# Designing a minibinder for a Vallitalea PaaI family thioesterase

The target is a PaaI family thioesterase from Vallitalea.

Target sequence: MDMKNVVLKDDYIEARIDITDFYDQSYGIVHGGLTITFAETLAGLGSKNILDEDYMAVGQNITANHLRPKKIGGFLQGIGRLIHRGKRTHLWTIEIKDEKNKLISIVNVTNAIMELYSIKLEKGEK

Starting binder sequence: SEVEYLRAELEALLAEYGRSLKVAEQIAKRQGSERLERLAEKVASDYRRIAEEYERALEEEEQ

This is the structural model for those sequences.
């Protein structure tokens, strides 16, 4: 996934991906999984941008509404806004639009915020 | 089992962070900002730590 024209701020991330024939899954229509993966990546980068090195963001929940099919060609623009910045939770809303500024999908990504050492868990320390 | 569950979680994290790392490195190289470079370094650090725990879980699962 080749992201271009990235804008990165504390509560905002925006990027574009060009839609080539490589993304053709069936009948010239982009698979909904691409928009989910795009949104997940934006939310992950957005959260990590504002987190200290000792913390990581882990995708906990993704909810997507696919509103319009995307045909091969053109591009998708992802526009992510940080709706909630909690100590243990970030909530991002990502709007995904096509080159004609039509809304393709809205994706809500909940990231769990955890300290890096906690991924060892009690099992890893045994 | 608990080990199989942990390994699966770490595998999913590696996939997520592997994609994010590739993207972050490409963006930092293409756009060249200090903010994007620091982001790429942070993601790389996370990826390495997750990979270490994944390797440990794999070894334990094979026991």
């Amino acid at each position: 996934m080749d992201m271009k024209n990235v804008v990165l701020k504390d509560d905002y991330i925006e990027a574009r991906i060009d839609i080539t024939d490589f993304y053709d899954q069936s009948y010239g229509i982009v698979h909904g999984g691409l928009t989910i993966t795009f949104a997940e990546t934006l939310a992950g980068l957005g959260s990590k941008n504002i987190l200290d090195e000792d913390y990581m963001a882990v995708g906990q929940n993704i909810t997507a509404n696919h509103l319009r099919p995307k045909k091969i060609g053109g591009f998708l623009q992802g526009i992510g806004r940080l709706i909630h910045r909690g100590k243990r939770t970030h909530l991002w809303t990502i709007e995904i639009k096509d080159e004609k500024n039509k809304l393709i999908s809205i994706v809500n990504v909940t990231n769990a915020i955890m300290e890096l050492y906690s991924i060892k868990l009690e099992k890893g320390e045994k | 089992s608990e080990v199989e569950y942990l390994r699966a979680e770490l595998e999913a994290l590696l996939a997520e962070y592997g994609r994010s790392l590739k993207v972050a490195e490409q963006i930092a190289k293409r756009q060249g900002s200090e903010r994007l470079e620091r982001l790429a370094e942070k993601v790389a650090s996370d990826y390495r730590r997750i990979a270490e725990e994944y390797e440990r879980a794999l070894e334990e699962e094979e026991q």

All structures and binding outcomes here are model predictions, not measurements.

## Contacts near the target's two ends

The first design, L10N/E53D, underperforms the starting sequence in silico. Binder Leu10 in helix 1 grazes target Ile119, while Glu53 in helix 2 rests against target Ile119 and Lys120. Neither new residue holds a contact. New hydrogen bonds to the target backbone form elsewhere, but apparently do not make up for the lost packing.

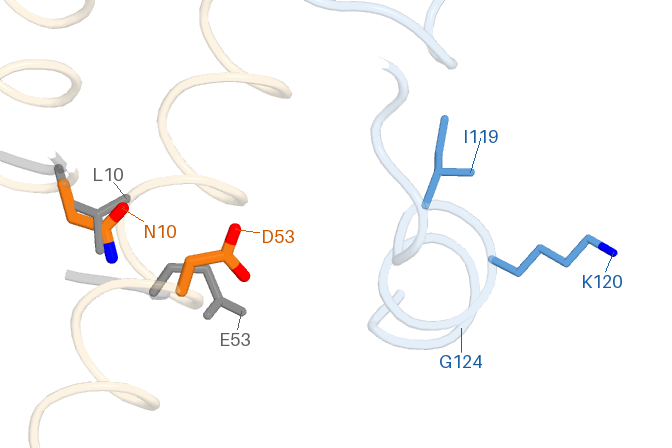
L10N/E53D near target Ile119 and Lys120, with old side chains gray, new ones orange and target residues blue. In every panel, a dashed line is a polar contact in that particular model; the text follows the consensus of the predictions, so the two can differ.

R30Y/R49P is far less likely to bind, by the model, which cannot place it reliably. In the parent sequence, binder Arg30 forms a salt bridge with target Asp2, hydrogen-bonds to the Met3 backbone and lies against Lys4. Binder Arg49 touches target Leu116. Tyrosine cannot supply the charge and proline tends to break helices, so either replacement could be responsible.

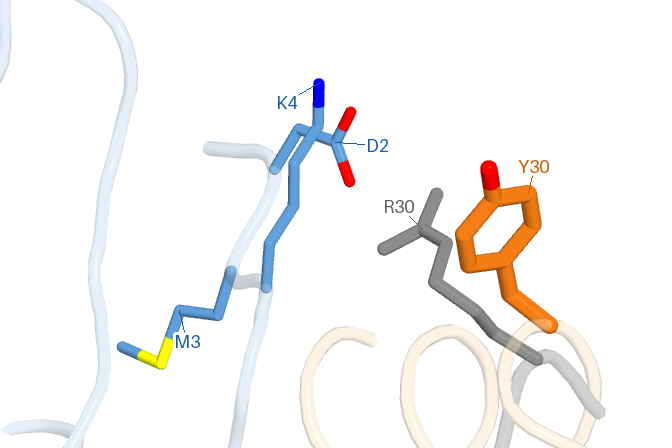
R30Y overlaid on the parent pose, beside target Asp2, Met3 and Lys4.

With E16H/Q31L, predicted affinity decreases sharply, and the pose is again uncertain. Binder Glu16 sits near the like-charged target Glu40, while Gln31 packs against target Val6 and hydrogen-bonds to its backbone. A leucine side chain cannot make that bond, a plausible cost, though the effect of His16 cannot be separated from it.

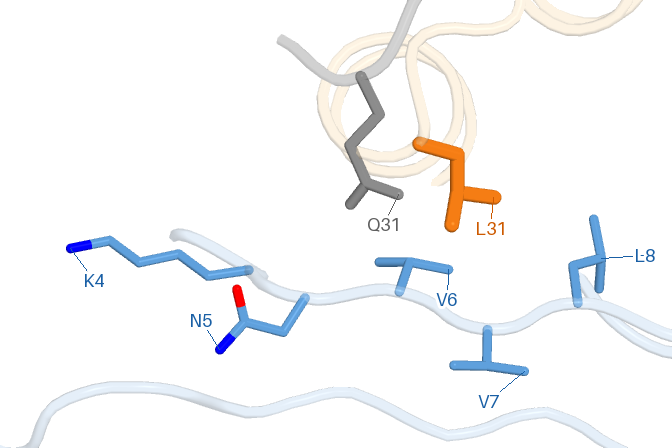
Q31L overlaid on the parent pose, alongside target Lys4 to Leu8.

## The Met56 patch and the edges of the interface

I50K brings a large predicted loss. Binder Ile50 in helix 2 packs against target Met56 and Ile119, whereas lysine touches Met56 and Leu116. Binder Leu13 also loses target Val58, and binder Glu53 loses target Ile119 and Lys120. A charge probably suits this hydrophobic patch poorly and unsettles the packing around it.

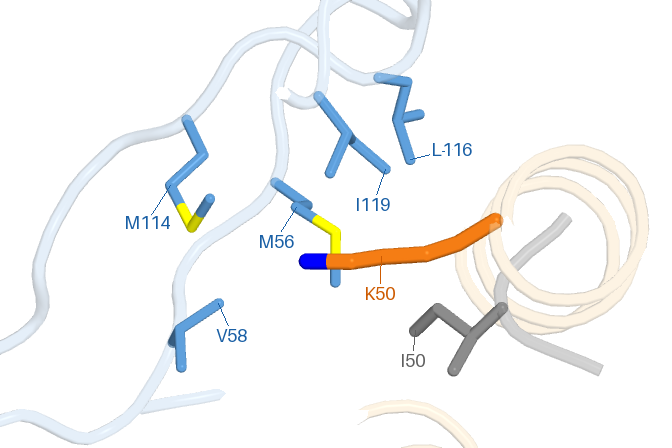
I50K among target Met56, Val58, Leu116 and Ile119.

R19Q is predicted to be harmless, with no clear benefit. Binder Arg19 only brushes target Glu40, and glutamine has no lasting partner, suggesting that little depends on this position. Binder Glu53 gains a hydrogen bond to the backbone of target Leu121, but the starting sequence stays the parent.

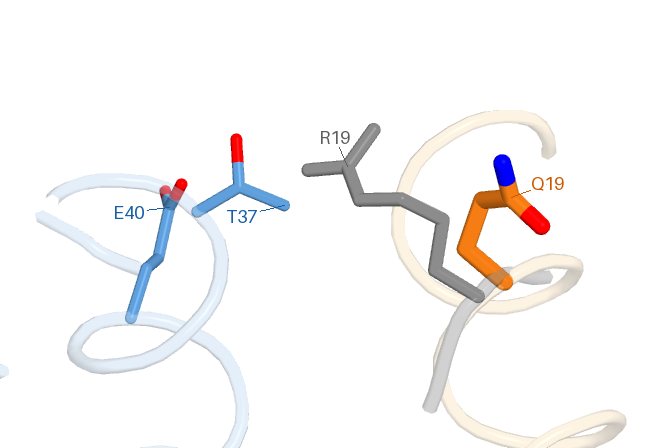
R19Q near target Thr37 and Glu40.

For Q26R, predicted affinity increases. Binder Gln26 in helix 1 hardly reaches target Met1 and Asp2, while the longer, positive arginine forms a salt bridge with Asp2. This acidic residue already pairs with binder Arg30, and the added attraction probably explains the gain. The design becomes the parent sequence.

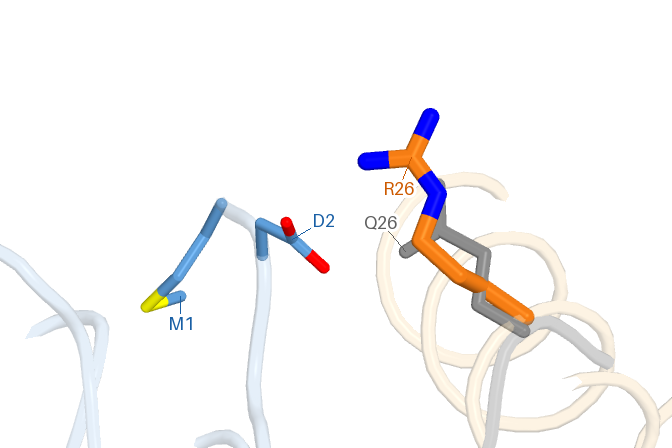
Q26R beside target Met1 and Asp2.

I27A/E60F outperforms that parent in silico. Binder Ile27 packs against target Met3 and Val6, and alanine keeps only Val6. In helix 2, Phe60 touches target Leu121 more lightly than Glu60 does. Elsewhere, binder Leu13 gains target Met56, binder Leu36 gains target Val6, and binder Arg19 pairs with target Glu40. A smaller residue at 27 may let the helices settle differently, but neither replacement is tested alone. Both are carried forward.

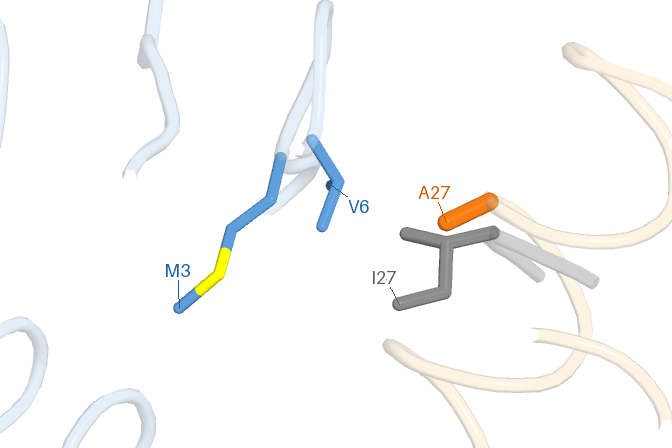
I27A next to target Met3 and Val6.

E53M leaves predicted affinity about level. Methionine keeps the binder's contact with target Ile119 but gives up Lys120, so the negative charge appears dispensable here. The parent sequence retains Glu53.

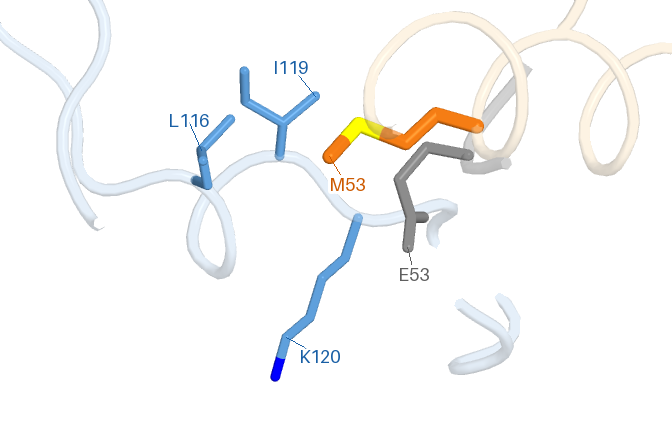
E53M near target Leu116, Ile119 and Lys120.

## Around target Lys48

E16D/D46V is more likely to bind, by the model. Binder Glu16 lies near the negative target Glu40, whereas the shorter Asp16 forms a salt bridge with target Lys48. Binder Asp46, the lysine's former partner, becomes a valine resting against target Glu53. Binder Tyr17 and Ser20 now also pack against Lys48, with Ser20 adding a hydrogen bond.

In effect, the lysine's charge partner moves from helix 2 to helix 1. This seems to outweigh the contacts that binder Leu13, Arg19 and Val23 lose with target Val58, Glu40 and Thr41, respectively. The two replacements may depend on each other, and both enter the parent sequence.

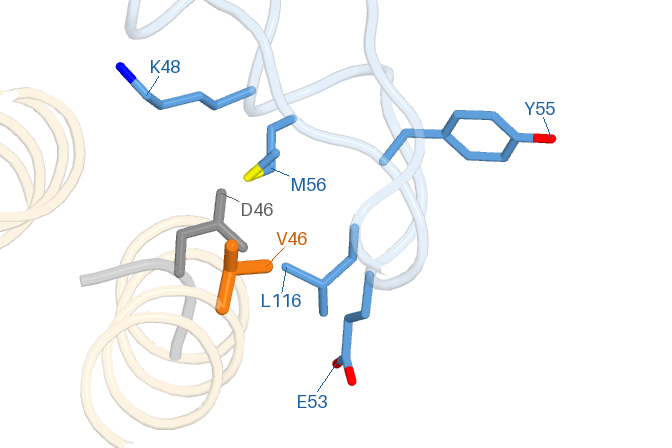
D46V among target Lys48, Glu53, Tyr55 and Met56.

Y5R/S20D makes no clear difference in silico and is not kept. Binder position 5 has no stable target contact with either side chain. Asp20 trades the serine's hydrogen bond to target Lys48 for a salt bridge and touches target Leu45. Binder Val23 shifts from target Leu45 to Thr41, and binder Ala27 loses target Val6. With Asp16 already serving the lysine, another acid may add little.

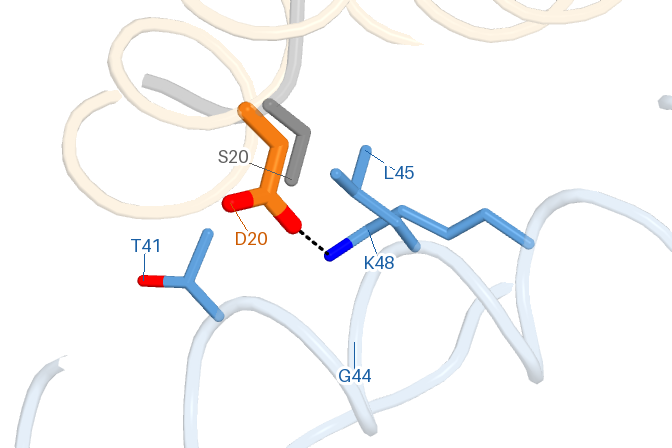
S20D beside target Thr41, Leu45 and Lys48.

## Hydrophobic packing and the outer surface

I50Y/E53M is predicted to be harmful. Binder Tyr50 touches target Met56 and Leu116 instead of Met56 and Ile119, and Met53 holds no contact. Binder Phe60 loses target Leu121, although binder Leu13 regains target Val58. Since E53M alone is neutral in an earlier parent, the bulky tyrosine is the likelier cause.

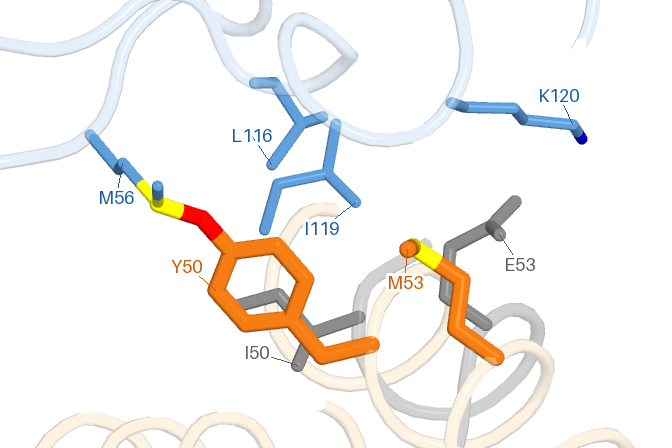
I50Y/E53M near target Met56, Leu116, Ile119 and Lys120.

V3L/V23I yields neither a predicted gain nor a loss. At binder position 3, valine and leucine both just skim target Leu121. Binder Ile23 keeps the valine's contact with target Met3 but not with Leu45. The extra bulk adds no packing, and the parent sequence stands.

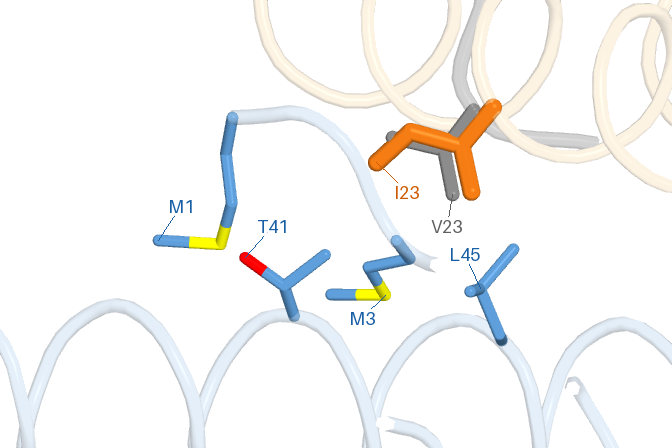
V23I among target Met1, Met3, Thr41 and Leu45.

E52R/L58V performs much like the parent in silico and is set aside. Neither helix 2 position engages the target before or after, which probably explains why even a charge reversal passes unnoticed.

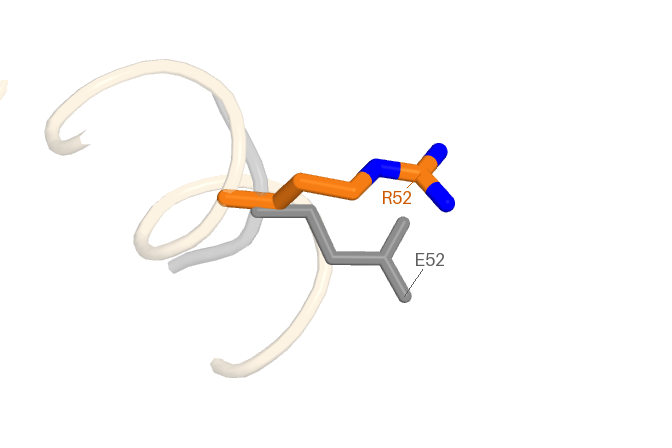
E52R, with no target residue close enough to be drawn.

A24E/I50F is predicted to be very harmful, leaving no dependable pose. In the parent sequence, binder Ala24 lies just within reach of target Leu45, and Ile50 sits against target Met56 and Ile119. Glutamate could force a charge against the leucine, and phenylalanine could crowd the Met56 patch. Their effects cannot be told apart.

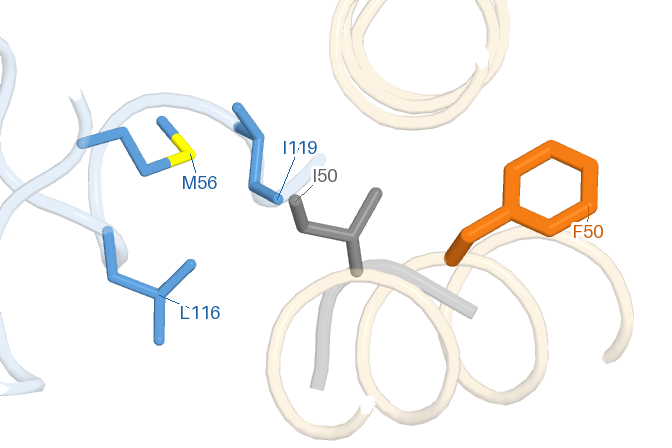
I50F overlaid on the parent pose, by target Met56, Leu116 and Ile119.

With Y5R/V43I, predicted affinity holds roughly steady. Binder position 5 again has no partner, and Ile43 in helix 2 lies against target Lys48 just as valine does. Binder Val23 loses target Leu45 at no evident cost. Neither replacement is adopted.

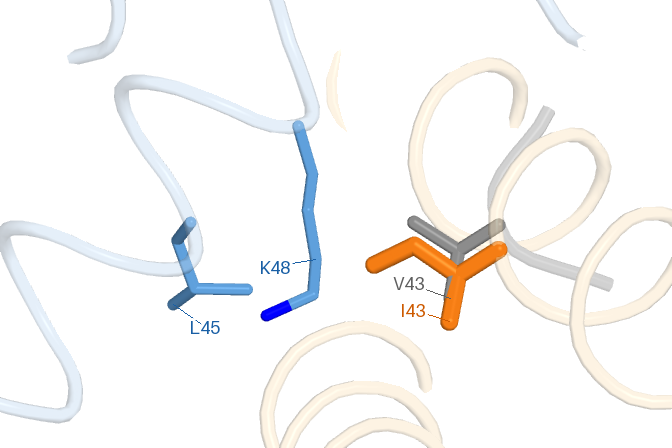
V43I near target Leu45 and Lys48.

I50L is about as likely to bind as the parent, by the model, and is not kept. Leucine contacts target Leu116 in place of Met56 and Ile119. Binder Leu13 picks up target Ile119 as binder Glu53 releases it, and binder Ser45 gains packing on target Glu53. The patch seems able to rearrange around an aliphatic residue of the same size.

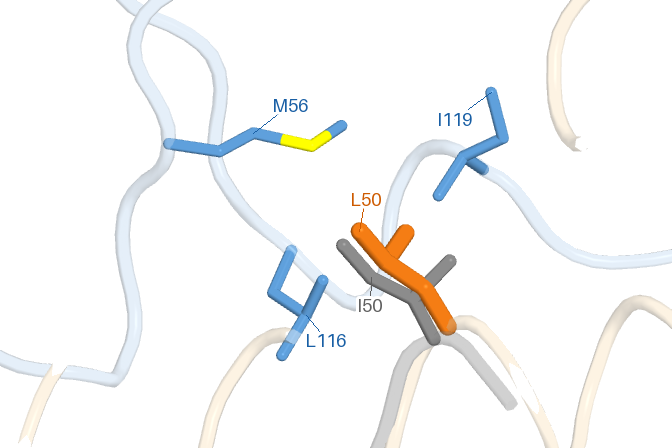
I50L among target Met56, Leu116 and Ile119.

V23I/V43I is also neutral in silico. Binder Ile23 again touches target Met3 without Leu45, and binder Ile43 stays against target Lys48. The added methyl groups find no new partners, so the parent keeps both valines.

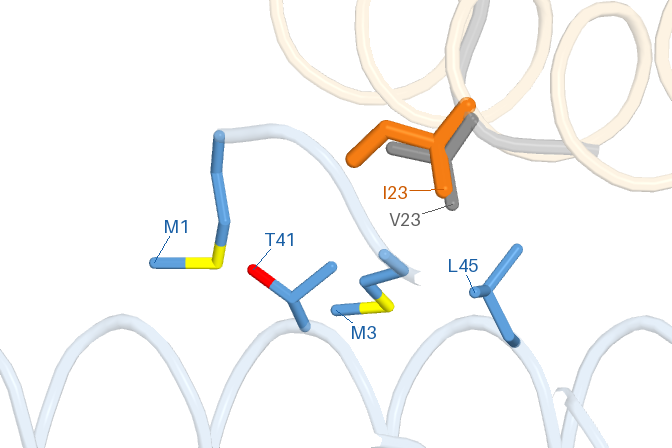
V23I beside target Met1, Met3, Thr41 and Leu45.

## The interface as a whole

The best design carries E16D/Q26R/I27A/D46V/E60F. It is far more likely to bind than the starting sequence, by the model, and its interface is predicted with confidence.

Final binder sequence: SEVEYLRAELEALLADYGRSLKVAERAAKRQGSERLERLAEKVASVYRRIAEEYERALEFEEQ

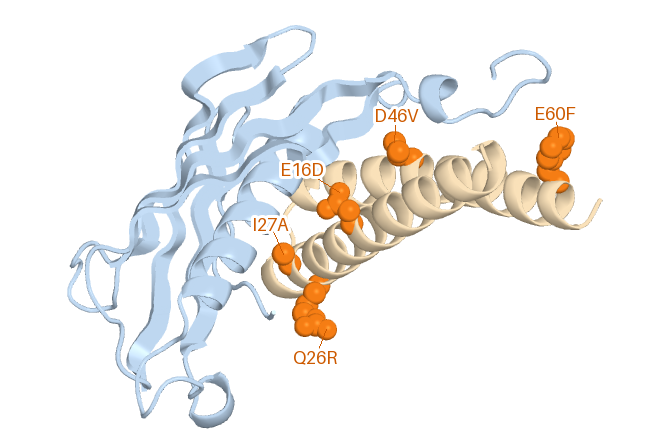
The final complex, with the target pale blue, the binder pale orange and side chains that differ from the start as orange spheres.

At the target's N-terminal loop, the predictions favor arginines at binder positions 26 and 30 to meet Asp2, and Gln31 to hydrogen-bond with the backbone. Alanine suffices at 27, alongside Phe60. Around target Lys48, they favor binder Asp16 and a small polar residue such as Ser20, together with Val46 in place of an acid.

The hydrophobic side of the modelled interface rests on binder Leu13, Tyr17 and Ile50 against target Met56, and on binder Leu6, Leu10 and Ile50 against target Ile119. Binder Leu36 and Leu39 cover target Leu8, though these two, like Leu6, Leu13 and Tyr17, are never varied. Position 50 does best with isoleucine or leucine. Lysine there is a large predicted loss, and both designs with an aromatic ring there underperform, each with a second replacement.

The predictions also caution against proline at binder position 49, glutamate at 24, removing Arg30 or Gln31, and putting short polar residues at 10 and 53, although all of this evidence comes from paired replacements. Changes tried at binder positions 3, 5, 19, 23, 43, 52 and 58 offer no predicted advantage.